# Designing a minibinder against an Rrf2 family transcriptional regulator

The target was an Rrf2 family transcriptional regulator from Bacillota.

Target sequence: MNITTRGQYGVRAVFELAMRYGQGAVPLREVARRQNLPDNYLEQLMGPLRKAGLVRSVRGAQGGYMLARDPAEITVGDVLRVLEGPITPVDCAGGDAGASACCPDGEACTVRSVWVRIRDAVNEVVDSITFEDLRRQELERRSRRGLVYYI

Starting binder sequence: GESREEKLKRLQKEMMDTQAELLSDDGDDDDEKMDLTLEEYKIVFNIMDAFPENKITKKTVENLKKFYDIIKDYQSKKAIKLKKITEELIELLQ

Co-folded model of the target and the binder:
Amino acid sequence: MNITTRGQYGVRAVFELAMRYGQGAVPLREVARRQNLPDNYLEQLMGPLRKAGLVRSVRGAQGGYMLARDPAEITVGDVLRVLEGPITPVDCAGGDAGASACCPDGEACTVRSVWVRIRDAVNEVVDSITFEDLRRQELERRSRRGLVYYI
Amino acid sequence: GESREEKLKRLQKEMMDTQAELLSDDGDDDDEKMDLTLEEYKIVFNIMDAFPENKITKKTVENLKKFYDIIKDYQSKKAIKLKKITEELIELLQ
Repeated sequence: MNITTRGQYGVRAVFELAMRYGQGAVPLREVARRQNLPDNYLEQLMGPLRKAGLVRSVRGAQGGYMLARDPAEITVGDVLRVLEGPITPVDCAGGDAGASACCPDGEACTVRSVWVRIRDAVNEVVDSITFEDLRRQELERRSRRGLVYYI
Repeated sequence: GESREEKLKRLQKEMMDTQAELLSDDGDDDDEKMDLTLEEYKIVFNIMDAFPENKITKKTVENLKKFYDIIKDYQSKKAIKLKKITEELIELLQ
């Protein structure tokens, strides 16, 4: 499976921006602090995310990053594919066999069908979860932890 | 004396810092900006992901050489510094 630190940190960064959606740009140091991410790595993650149209930057004293689209329109899979490429357990199941064919005969083999099914199952999961879903789950979690709040 | 391991860690940190500044959209320093394609960003991350895990391989050296070709025509002070750092890493790791 090709989900690495790059993908994990990217999902956490976009999640933090989703939590602040509609509240203006978020300074990148604030994202780094809240998600406990390395500052220099996070700065470099924003490049491909911006190029893919998932985030946008704002300059100036009120600057930082924000989602470029509604969190309901961005899936976890969208972020992972921008950062990691195709989500697959092995190269031959990803449709990108640039390295080499992994099947003995050079054609699709019976065992490849196992990897294709795993690929499809994982992509179905990550493409069914939007950042709006994650945002709502987090707001609900915070609300349960804050049950003592009354006026 | 700086040991080979210490030099490697120093160069890796300098590369990450210099690269972040060149890729940042919010610089005011008269610096030219690197505008990489998504494919070129993959090269950058393949290099960076090898550093924290100490998993430098032959592929890492290949990616450093590709990165050098991407940046070699940029003219700013930071780009020149980045080229030198990249060359030193390639020499150290060959």

All structures and binding effects described here were computed rather than measured.

## Helix contacts around target Q44 and P48

Step 1 made the replacement Q19T in helix 1, and the resulting binder was predicted to hold the target less well than the parent sequence. Binder Q19 had lain against target Q44 and hydrogen-bonded to it, a reach that the shorter threonine probably could not match. The variant gave no reliable bound model in which to check this, and it was dropped.

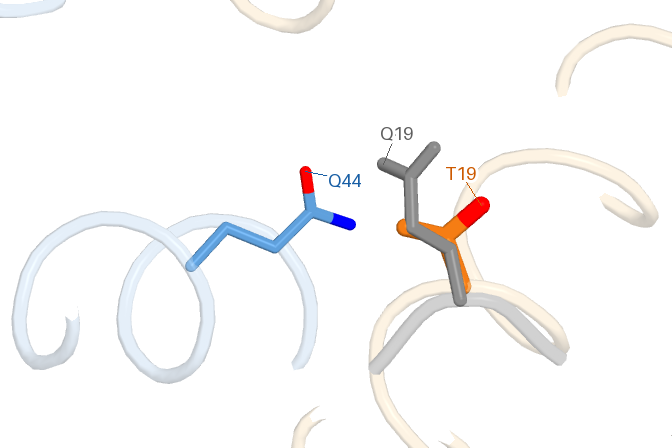
Binder Q19T beside target Q44, with the old side chain in gray, the new one in orange and the target in blue. Only one of the repeated predictions is pictured each time, with dashes for its possible hydrogen bonds; some don't hold up in repeat predictions, and the text doesn't count them.

Step 2 combined Q19T with L36Q, in the loop before helix 2, and was classed as lowering predicted affinity. Binder L36 had hydrogen-bonded to target K51 through its backbone, which glutamine could in principle also do. The variant's placement was uncertain, and the effect of L36Q could not be separated from that of Q19T. Neither was kept.

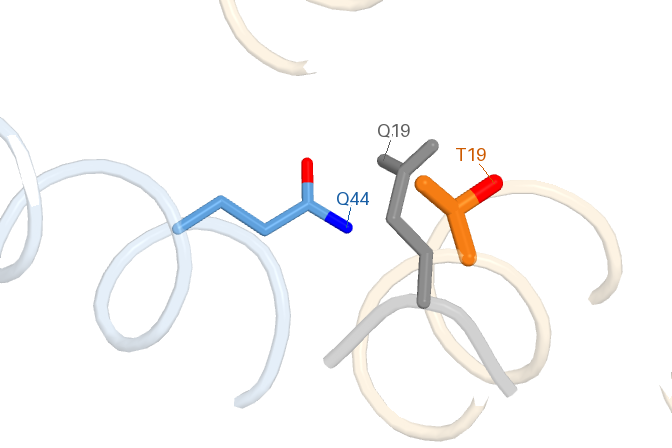
Binder Q19T with target Q44.

In step 3, with M16T in helix 1, modelled binding appeared diminished, and the parent sequence stood. Binder M16 had made a backbone hydrogen bond to target Q44. The β-branched threonine suits a helix less well than methionine and may have disturbed that geometry, although no dependable complex was available to confirm it.

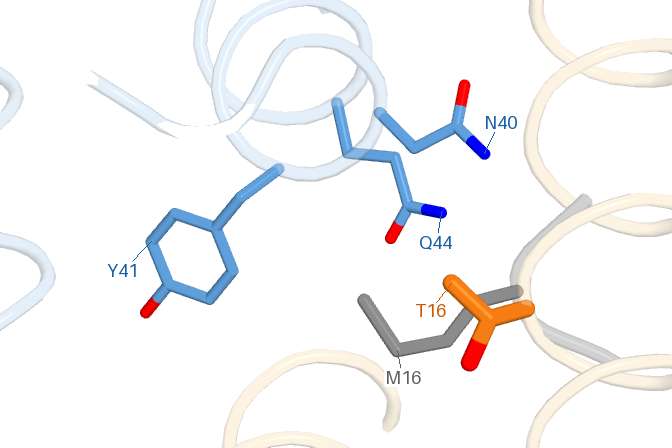
Binder M16T with target N40, Y41 and Q44.

Step 4 placed Y41M in helix 2, giving a binder expected to attach more weakly than the parent sequence. The ring of binder Y41 had rested on target G47 and P48, where glycine leaves room for a flat aromatic face. Flexible methionine presumably covered this surface less well, but the variant could not be positioned with confidence. Tyrosine stayed.

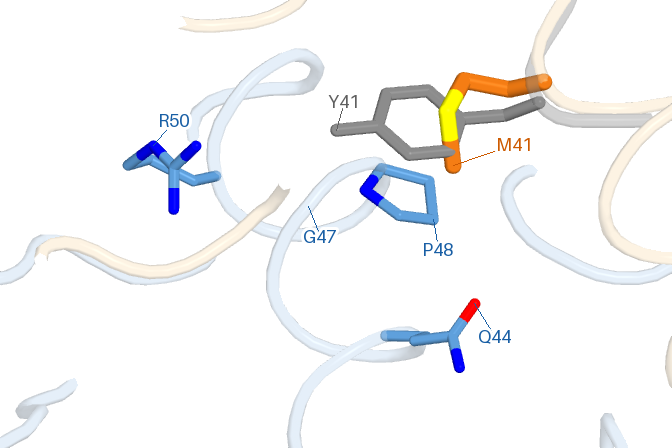
Binder Y41M, laid onto the parent sequence's pose, with target Q44, G47, P48 and R50.

Step 5, L38I in helix 2, was predicted to roughly preserve affinity. Leucine had touched target P48 and K51, whereas isoleucine touched target A52. One nonpolar contact seemed to compensate for another, and the replacement was not adopted.

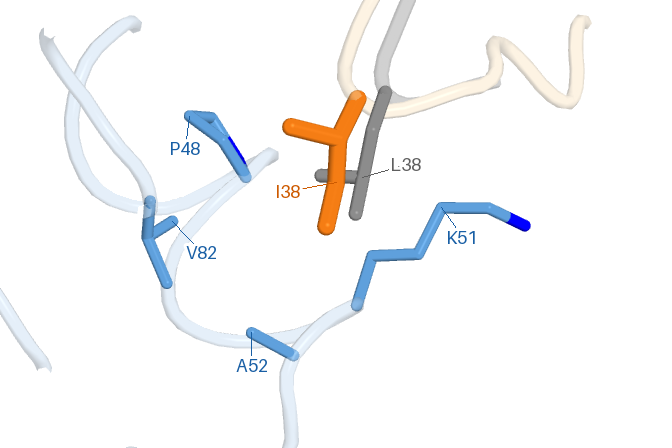
Binder L38I with target P48, K51, A52 and V82.

Step 6 paired Q19T with F45S in helix 2, and computed binding appeared greatly enhanced. Binder F45 had spread across target R6, Y41, Q44, L45 and P48. The small, polar S45 still touched R6 and formed a hydrogen bond to Q44, while binder T19 made no lasting contact. Binder Y41 gained contacts with target Q44 and K51, binder V44 also met Q44, and binder M16 lost its backbone bond to that residue.

Target Q44 had thus exchanged hydrogen-bond partners on helix 1 for one on helix 2, which may explain why Q19 could now be spared. Q19T alone had been unfavorable, which pointed toward F45S, but F45S was not tried alone here. Both entered the parent sequence.

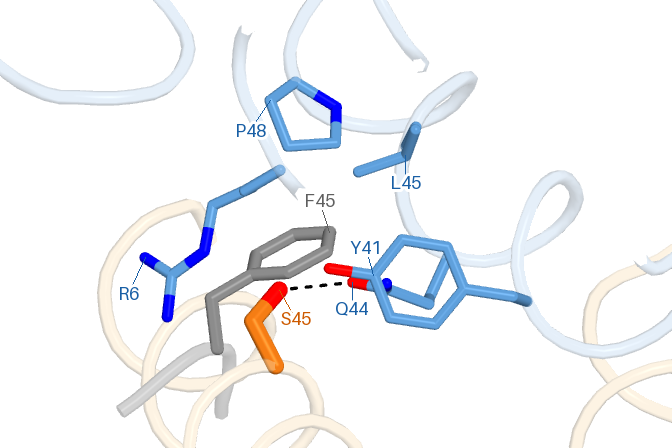
Binder F45S with target R6, Y41, Q44, L45 and P48.

## The binder loop and the ends of helix 2

Step 7 combined M16I in helix 1 with D25S in the following loop. This binder was predicted to grip the target far less well than the parent sequence and was discarded. Binder M16 had leaned on target N40, while binder D25 had touched and hydrogen-bonded to S57 on a target strand. Either β-branching in the helix or loss of the carboxylate could have been responsible, and there was no trustworthy structure to distinguish them.

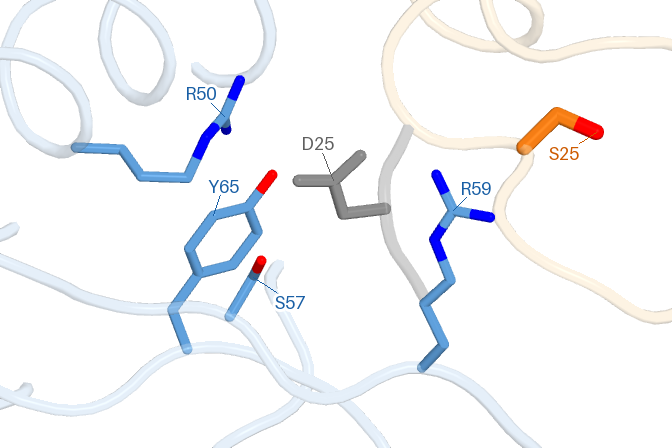
Binder D25S, laid onto the parent sequence's pose, with target R50, S57, R59 and Y65.

Step 8, L38Y near the start of helix 2, was classed as about neutral for predicted affinity. Tyrosine retained the contacts with target P48 and K51 and added a hydrogen bond to the backbone of target A52. That bond may only have repaid the cost of removing water from the hydroxyl. Leucine remained.

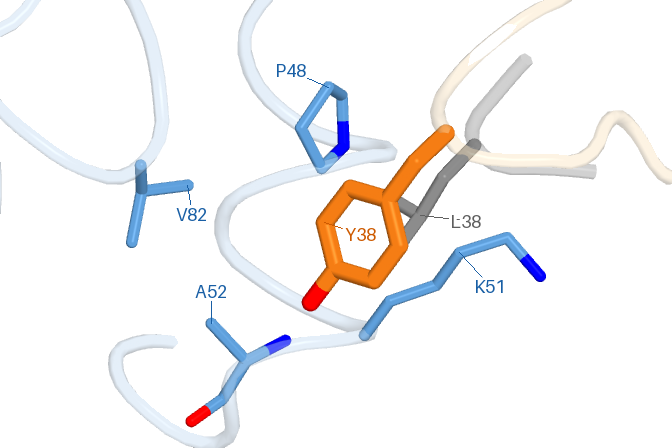
Binder L38Y with target P48, K51, A52 and V82.

In step 9, with D26E in the loop, modelled binding appeared enhanced. Aspartate had only grazed target G60. Glutamate lay against target P27, L28, G64 and Y65 and hydrogen-bonded to the L28 backbone, while binder D25 gained packing and a backbone hydrogen bond with target Y65. The extra methylene apparently supplied enough reach to outweigh the nearby negative charge of target E43. D26E was carried forward.

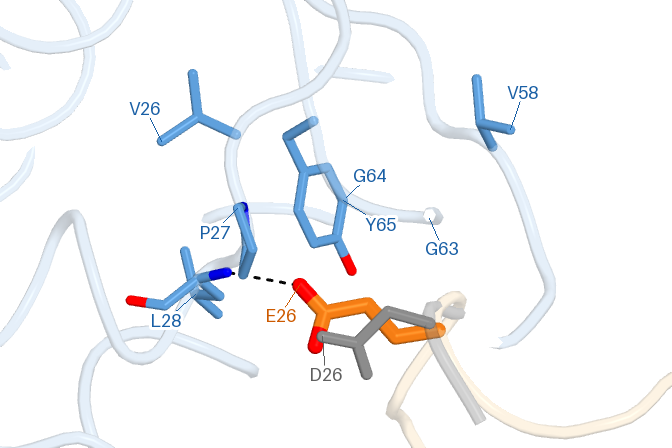
Binder D26E with target residues including P27, L28, G64 and Y65.

Step 10 introduced P52L toward the far end of helix 2, and the binder was predicted to stick far better than the parent sequence. Proline had made no persistent contact, whereas leucine settled against target Y9 and Y41. The gain plausibly came from covering these aromatic side chains and from restoring a backbone amide hydrogen to the helix. P52L joined the parent sequence.

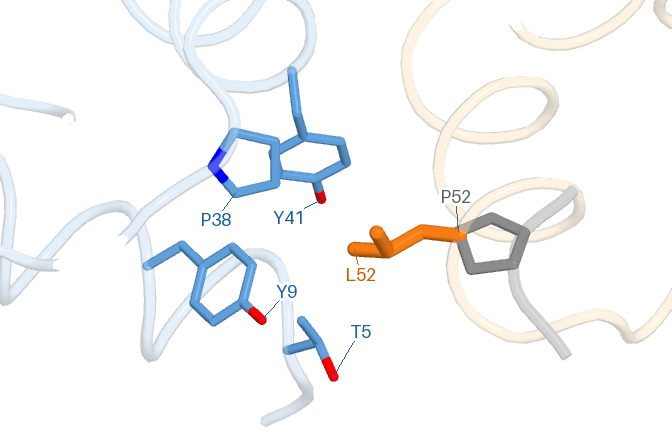
Binder P52L with target T5, Y9, P38 and Y41.

## The middle of helix 2 and the loop beside the target strands

Step 11 combined Y41M and S45F in helix 2 and was predicted to lower affinity sharply. Binder Y41 had covered target Q44, G47, P48 and K51, and binder S45 had touched target R6 and hydrogen-bonded to Q44. Both replacements therefore altered partners of Q44, but no credible complex emerged, and this step alone could not apportion the loss. The pair was rejected.

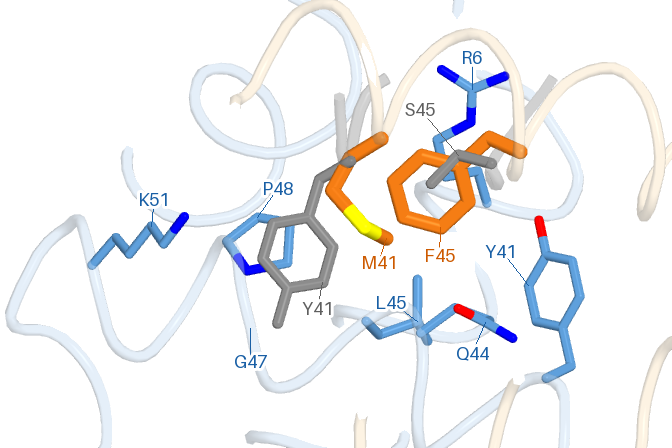
Binder S45F and Y41M with target R6, Y41, Q44, L45, G47, P48 and K51.

In step 12, with D29W in the loop, computed binding appeared essentially unaffected. Aspartate had merely brushed target R59, while tryptophan rested against it. The added surface may have been offset by losing a negative charge near the arginine. The parent sequence was unchanged.

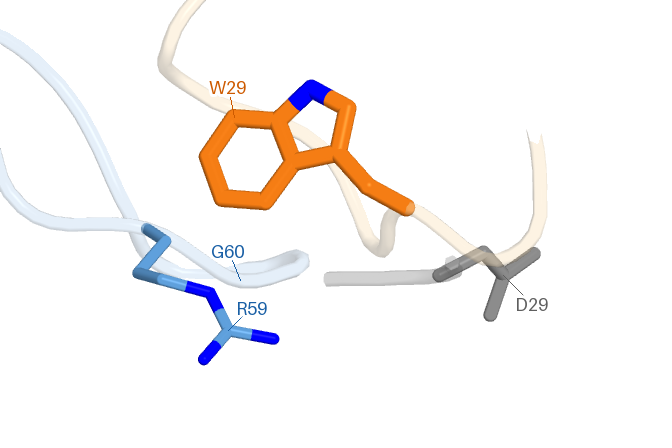
Binder D29W with target R59 and G60.

Step 13 joined L23W in helix 1 to E26P in the loop, giving a binder expected to hold far more weakly than the parent sequence. Binder L23 had touched target Q44; tryptophan also reached target E43 and G47 and made a backbone hydrogen bond to R50. Proline, however, gave up glutamate's contacts with target L28, G64 and Y65 and scarcely met S57.

The binder shifted, so that its M16 and T19 hydrogen-bonded to target Q44, while its D25 lost a salt bridge to target R50 and its hold on S57. The bulky indole, the rigid proline or both may have displaced the loop. Neither was retained.

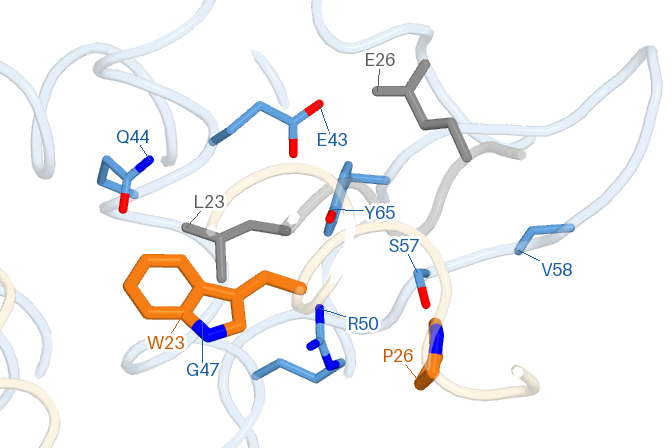
Binder L23W and E26P with target E43, Q44, G47, R50, S57, V58 and Y65.

Step 14, Y41M alone, was classed as strongly lowering predicted affinity and was set aside. Methionine still touched target G47, P48 and K51 but missed Q44. Binder L36 also lost its backbone bond to target K51, binder V44 its contact with Q44, and binder S45 its contact with R6. Together with step 4, this suggested that the rigid ring seated the surrounding interface in a way that a flexible chain could not.

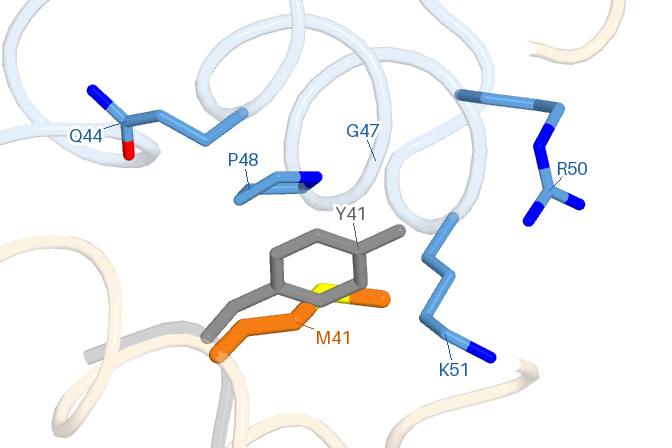
Binder Y41M with target Q44, G47, P48, R50 and K51.

In step 15, with S45F alone, modelled binding appeared greatly diminished, so serine stayed. Phenylalanine contacted target R6, Q44, L45, P48 and L83 but lacked serine's hydrogen bond to Q44. Elsewhere, binder M16 parted from target Y41, binder L52 parted from target Y9, and binder D25 lost its backbone bond to target Y65. The ring seemed to gain local packing at the expense of the wider fit. This reversal isolated position 45 and supported a major role for F45S in step 6.

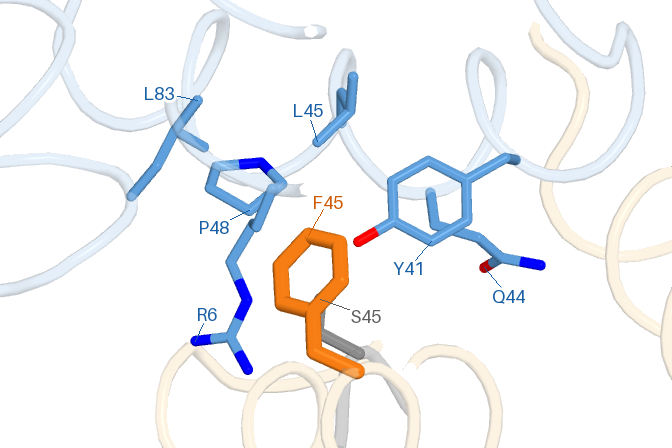
Binder S45F with target R6, Y41, Q44, L45, P48 and L83.

## The interface as a whole

The best design carried Q19T, D26E, F45S and P52L. It was predicted to bind far better than the starting binder, and its interface was modelled with confidence.

Final binder sequence: GESREEKLKRLQKEMMDTTAELLSDEGDDDDEKMDLTLEEYKIVSNIMDAFLENKITKKTVENLKKFYDIIKDYQSKKAIKLKKITEELIELLQ

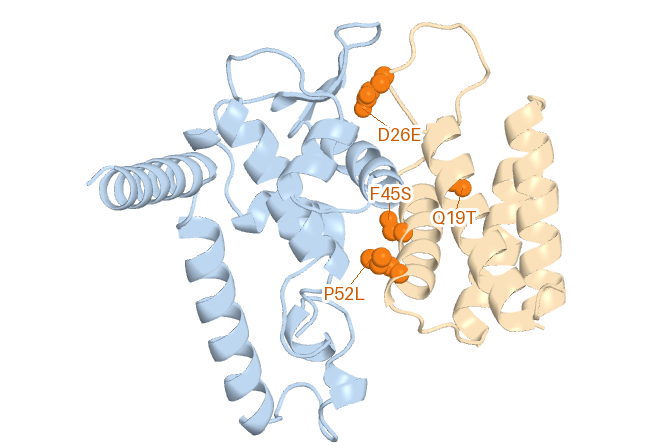
The final complex, with the target in pale blue, the binder in pale orange and the side chains that differ from the start as orange spheres.

On binder helix 2, the predictions favored tyrosine at 41 over target Q44, G47, P48 and K51, a small hydrogen-bonding serine at 45 beside target Q44, and a nonpolar leucine at 52 against target Y9 and Y41. In the loop, they favored the reach of glutamate at 26 to the backbone of target L28. Binder D25, D35 and D49 formed salt bridges with target R50, K51 and R6, respectively, although none was tested alone. Binder positions 29 and 38 tolerated the replacements tried without benefit.

The predictions disfavored methionine at binder position 41, phenylalanine at 45, and the pairs M16I with D25S and L23W with E26P. In the starting binder they also disfavored threonine at 16 or 19, and T19 was accepted only alongside S45. Overall, they favored side chains sized to let the helices and loop meet the target together over larger ones that merely added local contact.